Biochemist: The target is a HicB family antitoxin of a type II toxin-antitoxin system from Gammaproteobacteria.

Target sequence: MFDPTEYNITIRKVIIDGESVFEATIKELPDVAEYADSYSEAYELAIDTIETAAAMFAQAGKPFPSPYKQEQDYCATPILGYT

Starting nanobody, numbered sequentially along the chain: QVQLVESGGGLVQPGGSLRLSCAASGSIFSLISMGWYRQAPGKQRELVAHIDFDGITDYADSVKGRFTISRDNAKNTVYLQMNSLKPEDTAVYYCNEELVVLGGSGRYFPLGFESWGQGTQVTVSS

In silico complex, binder last:
Amino acid sequence: MFDPTEYNITIRKVIIDGESVFEATIKELPDVAEYADSYSEAYELAIDTIETAAAMFAQAGKPFPSPYKQEQDYCATPILGYT
Amino acid sequence: QVQLVESGGGLVQPGGSLRLSCAASGSIFSLISMGWYRQAPGKQRELVAHIDFDGITDYADSVKGRFTISRDNAKNTVYLQMNSLKPEDTAVYYCNEELVVLGGSGRYFPLGFESWGQGTQVTVSS
Repeated sequence: MFDPTEYNITIRKVIIDGESVFEATIKELPDVAEYADSYSEAYELAIDTIETAAAMFAQAGKPFPSPYKQEQDYCATPILGYT
Repeated sequence: QVQLVESGGGLVQPGGSLRLSCAASGSIFSLISMGWYRQAPGKQRELVAHIDFDGITDYADSVKGRFTISRDNAKNTVYLQMNSLKPEDTAVYYCNEELVVLGGSGRYFPLGFESWGQGTQVTVSS
């Protein structure tokens, strides 16, 4: 099930040409940078961009990047023994 | 998978002309950027010319005024017209394409996904 809210979105207040705006970036889509006048608008733009990109990959028959996880990718063994 | 097929390379004398073609088979995208790169022996691959989905072009300084990139969206084909060829233009020429997304703000972003052709040799020699 595709859920765009699982992607790693970073929203920061930045100054562009002397004006304060909110920048939303997406770790899984590093060339994307959306800008808005509020945190919630920047988030909504990022979500819409993720949905659109996913639809394009699906239409192309290509795998869309999965959300990155906090787990260390080079070590697949469980740590701390809960299995 | 999209396949890119280059053609039009060959041997030409200095000052001559060639026209390269790159056909994208199986393309289902209306929003792609396309470009030509070249690699001479012992050198890194370098951008030669790029054309985005809107037709906006960009060129390496070394080819400006001599090379022209164009696209035919009905045929999913990009062309590189190479005039006033020099020995320094000798290289394998590669075609590539990259997906571009229309973001929520109406801005376009590259998605980092690229397809490359196998290359076509251009040799400029007397």

Structural biologist: All the structures and outcomes here are computed, and none has been checked by experiment.

Biochemist: What happens with G104R and R107Y, both in the nanobody's CDR3?

Structural biologist: Predicted binding is reduced relative to the starting design, which remains the incumbent. G104 makes backbone hydrogen bonds to the target's E34 and T49, while R107 hydrogen-bonds to the backbone of target A33 and rests against Y35. The variant has no reliable placement, so I can't say which mutation matters more.

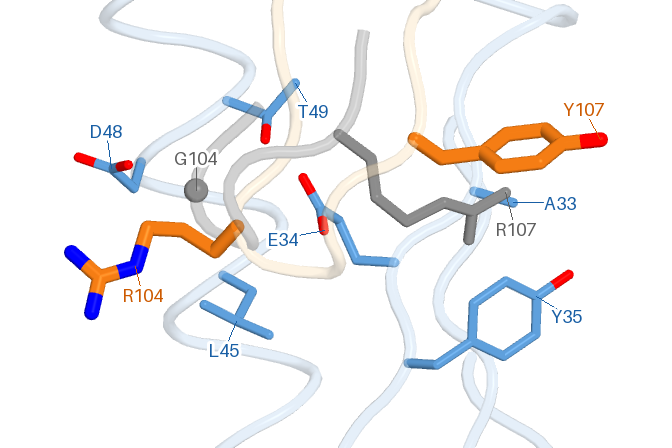
G104R and R107Y near target A33, E34, Y35 and T49, with old side chains gray, new ones orange and target residues blue. In every panel, a dashed line is a polar contact in that particular model; a bond that most other predictions lack is treated as absent in the text.

Biochemist: And L31I in CDR1, with F53P in CDR2?

Structural biologist: Computed binding goes up sharply, and this becomes the incumbent. L31 lies against target M56, whereas I31 only grazes it, and neither residue at binder position 53 holds a lasting contact. Binder F29 gains target F57 and binder L99 gains M56, while binder L111 loses F57. The benefit may come from this rearranged hydrophobic packing, but neither mutation can be credited alone.

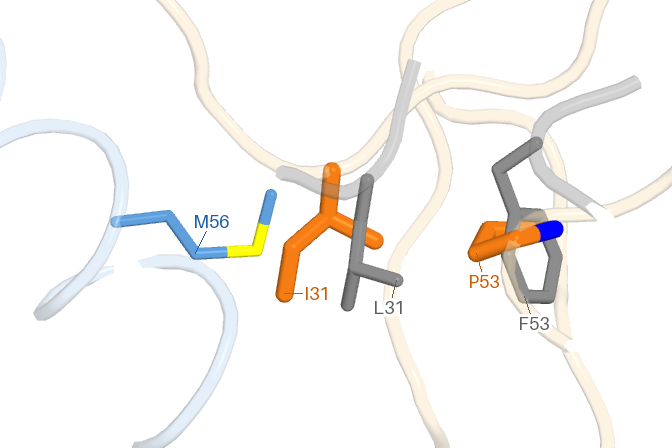
L31I and F53P, shown with target M56.

Biochemist: What does G104H do on that background?

Structural biologist: It underperforms badly in silico, so glycine stays. The histidine keeps the backbone bond to target E34, gives up the one to T49, hydrogen-bonds to E34 and D48, and nestles against both and L45. Binder I31, L111 and F113 also gain contacts. However, binder F29 leaves target F57 and A60, and binder L99 leaves M56, losses that may outweigh the gains.

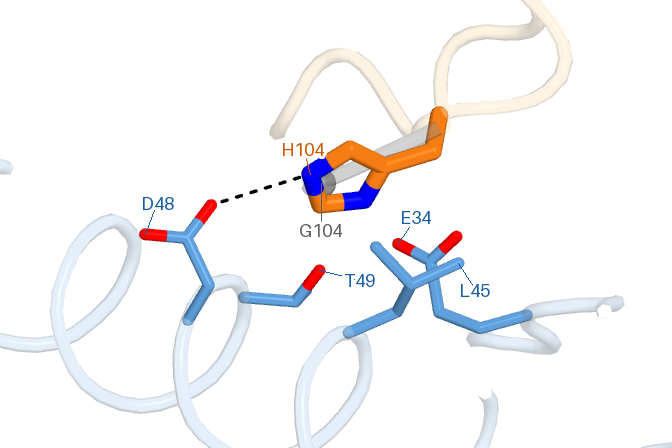
G104H among target E34, L45, D48 and T49.

Biochemist: How about L102Y with R107M, in CDR3?

Structural biologist: The modelled interface deteriorates severely, and the incumbent stands. L102 only brushes target T52, and R107 hydrogen-bonds to the backbone of target A33. Methionine can't reproduce arginine's side-chain hydrogen bonding, and tyrosine needs more room than leucine. Either could matter, but the variant's position is too uncertain to tell.

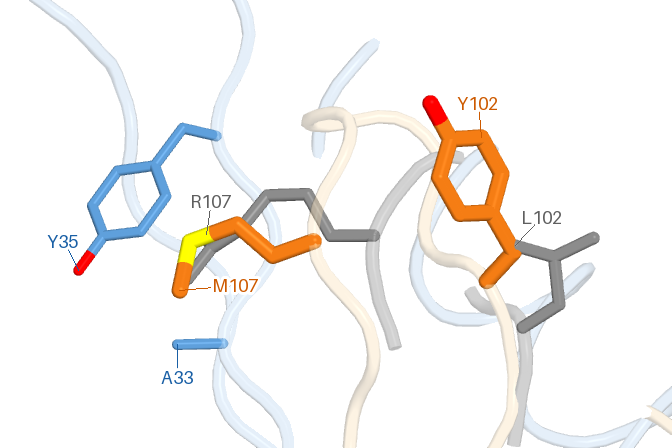
L102Y and R107M, with target A33 and Y35.

Biochemist: Suppose L102Y is paired with L111V instead.

Structural biologist: That pair is also predicted to impair binding greatly, and is dropped. L111 fits against the target's L29 and A53, which a shorter valine might struggle to reach. No trustworthy complex emerges. The tyrosine is common to both pairs, which makes it suspect, though it is never tested alone.

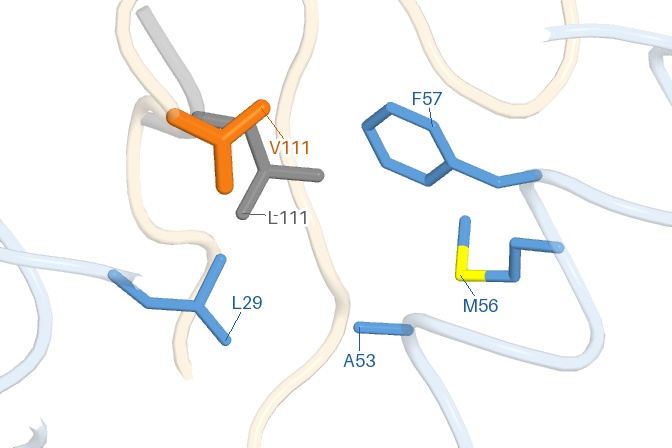
L111V beside target L29, A53, M56 and F57.

Biochemist: What about I28T in CDR1 and F113W in CDR3?

Structural biologist: Computed binding goes down a long way, so neither is kept. I28 leans on target K62, while the smaller, polar threonine merely skims A60. W113 keeps the phenylalanine's contact with target F57 and adds K62, and binder L111 regains F57. Yet binder F29 comes away from target F57 and A60, so the larger ring may be competing for space with CDR1.

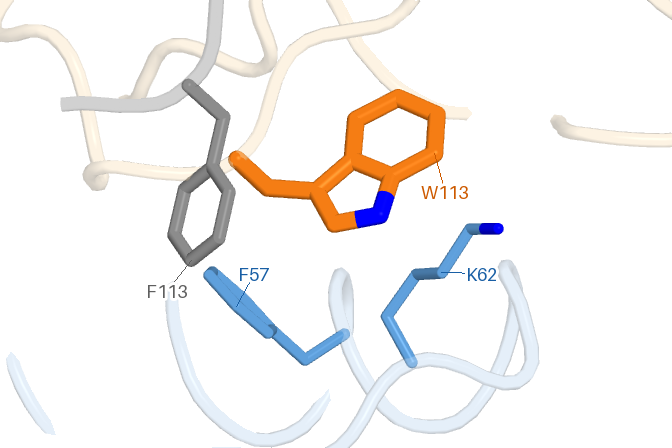
F113W next to target F57 and K62.

Biochemist: And F29V in CDR1, together with G103D in CDR3?

Structural biologist: Predicted binding is greatly reduced, and the incumbent holds. Binder F29 covers target F57, A60 and K62, a span valine is unlikely to match. G103 sits lightly against target E34 and T49, so aspartate would put a negative charge near a glutamate. Both explanations are inferences, since the variant can't be placed with confidence.

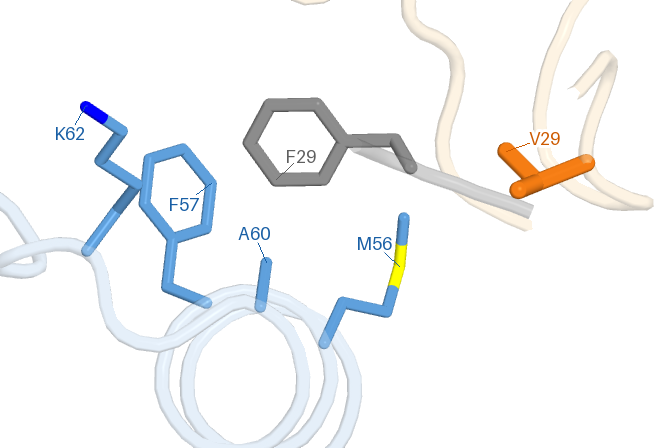
F29V laid onto the earlier design's pose, with target M56, F57, A60 and K62.

Biochemist: What do I28V and F113L do together?

Structural biologist: They outperform the incumbent in silico and are both carried forward. V28 sits on target A60, where I28 met K62, and L113 touches K62 as well as F57. Binder I31 settles onto target M56 and binder L111 onto F57. In exchange, binder F29 loses F57, V101 loses target A53, and G104 loses its bond to target T49. Smaller nonpolar side chains may let the loops fit together better, though their separate effects are unknown.

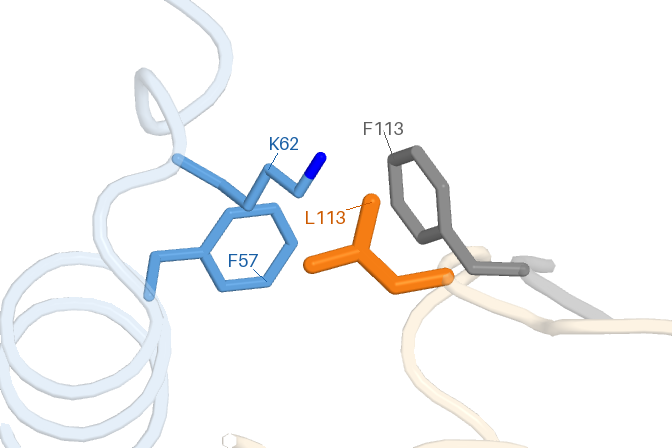
F113L with target F57 and K62.

Biochemist: What about I31V alone?

Structural biologist: Predicted binding is essentially unchanged, and isoleucine stays. Valine rests on target M56 just as isoleucine does, so the extra methyl group seems to contribute little.

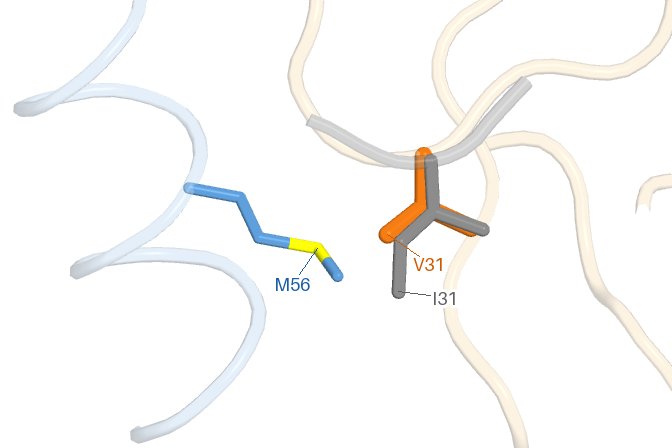
I31V beside target M56.

Biochemist: How do S30F in CDR1 and P110H in CDR3 fare?

Structural biologist: The modelled interface deteriorates markedly, and both are discarded. F30 presses against target M56 and Q59, which serine scarcely reaches. H110 replaces proline's packing against target D31 with a backbone hydrogen bond. Meanwhile binder V28 and F29 lose target A60, and binder I31 loses M56. The new ring may displace its CDR1 neighbours, and removing proline may loosen CDR3.

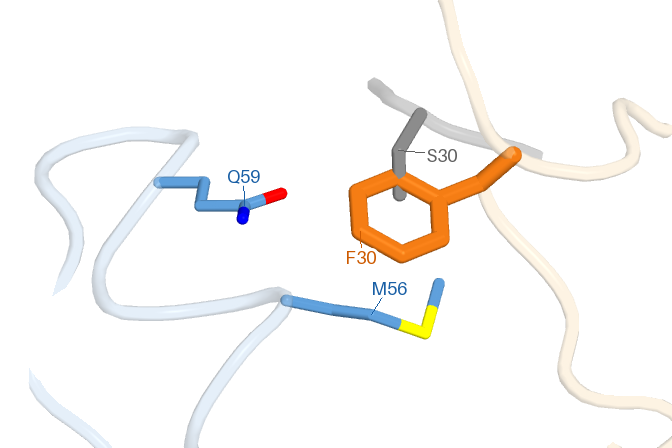
S30F with target M56 and Q59.

Biochemist: And V28D with L113F?

Structural biologist: Computed binding goes down steeply, leaving the incumbent in place. Aspartate abandons valine's nonpolar contact with target A60 and only brushes Q59. The restored phenylalanine has no stable partner, whereas leucine meets target F57 and K62. Binder F29, L99 and L111 each lose packing too. Binder V101 regains target A53, and G104 and S105 hydrogen-bond to target T49 and E34 respectively, but that apparently doesn't compensate.

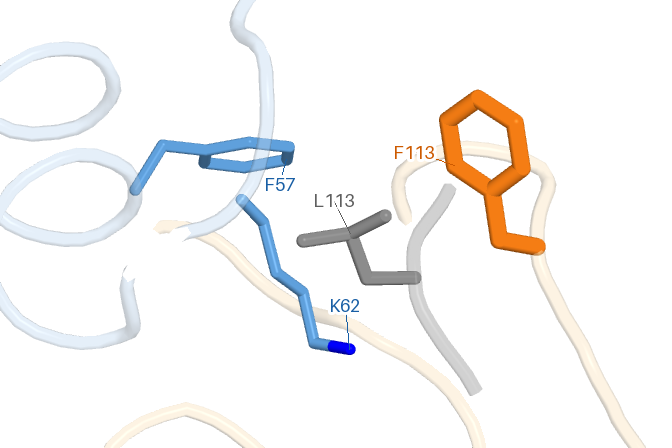
L113F near target F57 and K62.

Biochemist: What comes of F109P and L111I in CDR3?

Structural biologist: They are predicted to impair binding severely, so neither stays. F109 lies along the target's D31, V32 and A33, and L111 reaches its L29, A53 and F57. Proline removes the aromatic surface and constrains the backbone, while isoleucine branches closer to the backbone than leucine. Either could spoil the fit, but there is no dependable arrangement to inspect.

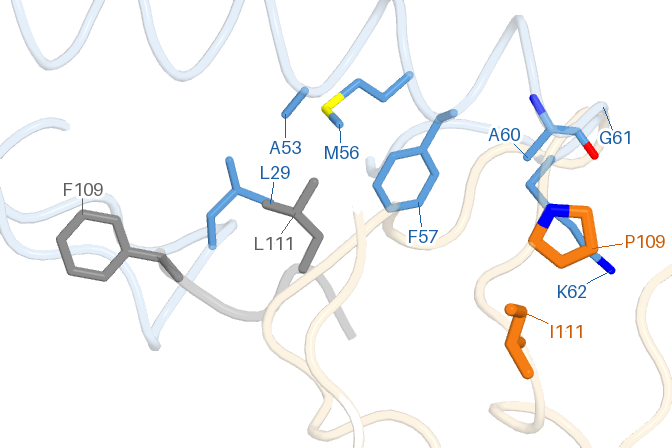
L111I and F109P laid onto the earlier design's pose, with target L29, A53, M56, F57 and K62.

Biochemist: What does G104H do now that V28 and L113 are present?

Structural biologist: This time predicted binding is improved, and the variant becomes the incumbent. Histidine again keeps glycine's backbone bond to target E34, adds hydrogen bonds to E34 and D48, and fits against both and L45. Its ring suits the site because it can donate hydrogen bonds to acids and also cover a leucine. Binder V101 gains target T49, and no packing is lost elsewhere. The local contacts match the earlier G104H variant, so the difference seems to lie in whether the rest of the interface can accommodate them.

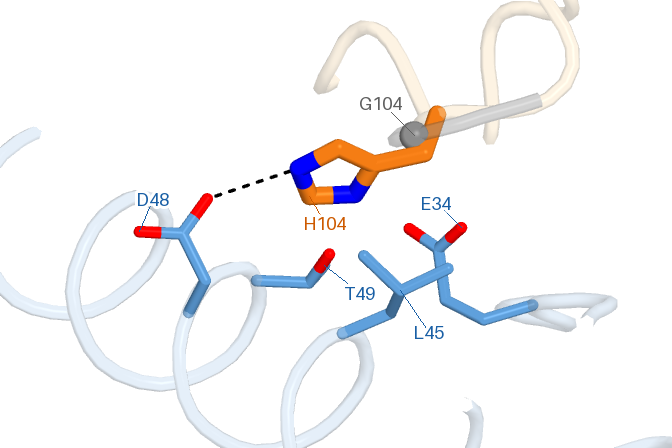
G104H with target E34, L45, D48 and T49.

Biochemist: How about S30E?

Structural biologist: It underperforms in silico, and serine is retained. Serine grazes target M56 and Q59, glutamate grazes only Q59, and binder V28 loses target A60. The longer, charged side chain may disturb CDR1 without finding a useful partner.

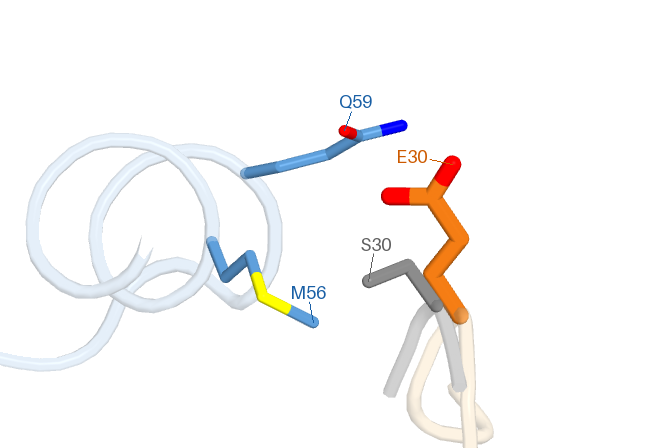
S30E near target M56 and Q59.

Biochemist: And I31V combined with L99R in CDR3?

Structural biologist: Predicted binding is heavily reduced, with no credible placement, and the incumbent stays. I31 contacts target M56, and L99 contacts both M56 and F57. Since I31V alone was neutral on an earlier background, I suspect the arginine, which would bring a charge onto a hydrophobic patch.

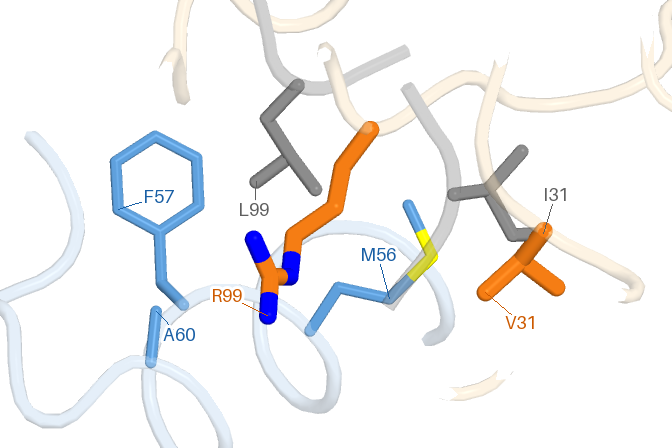
L99R and I31V with target M56, F57 and A60.

Biochemist: What does H104P do?

Structural biologist: Computed binding goes down drastically, so histidine stays. No convincing complex forms, but proline lacks the ring nitrogens that can bond to target E34 and D48. It also has no backbone NH and restricts the loop, which could disrupt the backbone bond to E34 that glycine and histidine both make.

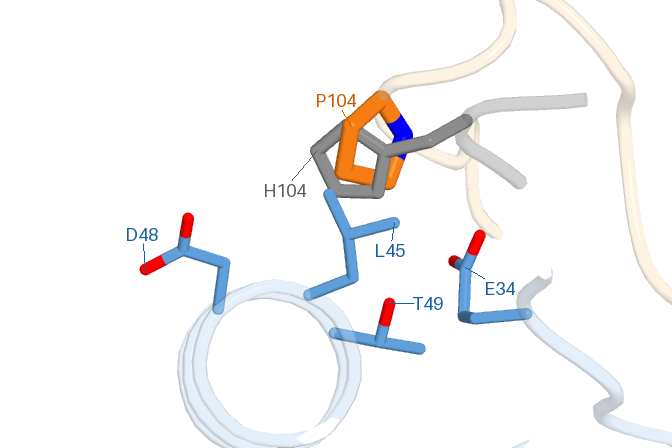
H104P beside target E34, L45, D48 and T49.

Biochemist: And V28L with V101P in CDR3?

Structural biologist: The pair underperforms by a wide margin in silico and is set aside. V28 touches target A60, and V101 sits on the target helix at T49, T52 and M56. Leucine might crowd the first site, or proline might bend CDR3 away from the second. The placement is too doubtful to distinguish these.

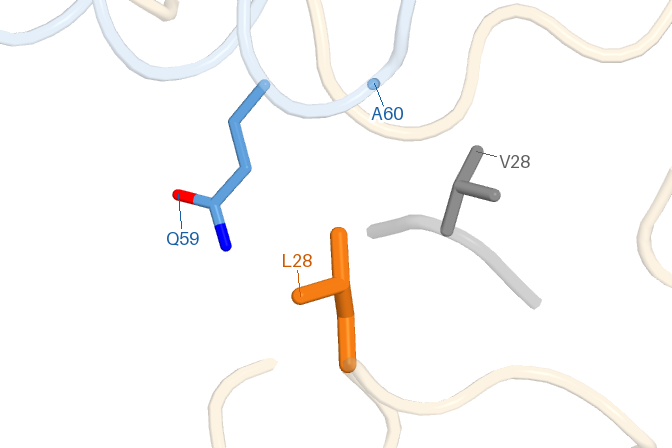
V28L laid onto the earlier design's pose, with target Q59 and A60.

Biochemist: What about P110F with L111S?

Structural biologist: The modelled interface deteriorates greatly, and the incumbent is kept. The nanobody shifts, with F110 leaving proline's place at target D31 for L29 and F57, which L111 used to cover. Serine makes no lasting contact. Binder E97 forms a salt bridge with target K62, and binder L99 and V101 find new contacts, but F29 loses target A60, I31 loses M56 and V101 loses T49. The ring seems a poor stand-in for the missing leucine.

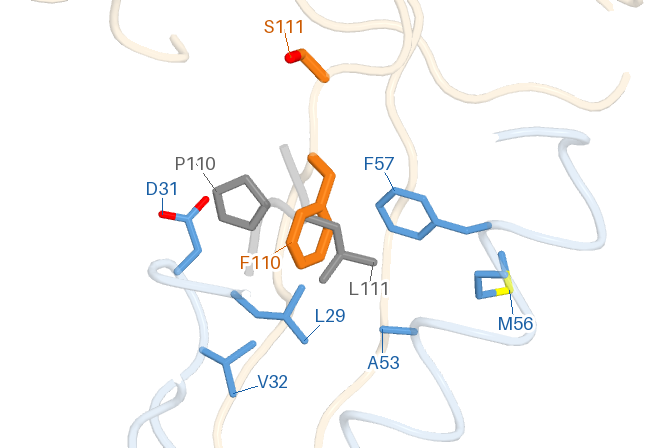
P110F and L111S with target L29, D31, V32, A53, M56 and F57.

Biochemist: Which design is best overall?

Structural biologist: The one carrying I28V, L31I, F53P, G104H and F113L. Its predicted binding is greatly improved over the start, and its interface is modelled with confidence.

Its sequence is: QVQLVESGGGLVQPGGSLRLSCAASGSVFSIISMGWYRQAPGKQRELVAHIDPDGITDYADSVKGRFTISRDNAKNTVYLQMNSLKPEDTAVYYCNEELVVLGHSGRYFPLGLESWGQGTQVTVSS

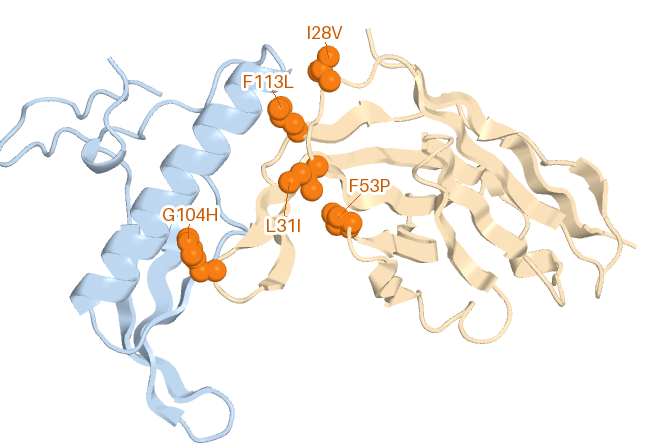
The whole final complex, with the target pale blue, the binder pale orange and side chains that differ from the start as orange spheres.

Biochemist: So what does this target want from a binder?

Structural biologist: The predictions favor nonpolar coverage of the target helix from T49 to A60, mostly by medium-sized aliphatic side chains. Binder L99, V101, L111 and L113 provide it from CDR3, with L111 also reaching target L29 and L113 reaching K62. In CDR1, V28 and F29 meet target A60, and isoleucine or valine at 31 meets M56. Binder F109 and P110 cover the target stretch from D31 to A33. At binder position 104, histidine suits the acidic site formed by target E34 and D48, though it helps only on the background with V28 and L113.

The predictions disfavor proline at binder position 104 and glutamate at 30. Less certainly, because these come in pairs, they disfavor polar or charged residues at 28 and 99, large rings at 30, 102 and 113, proline at 101 or 109, and replacing F29, P110 or L111. Above all, they favor adding a contact only where the existing hydrophobic packing can largely survive it.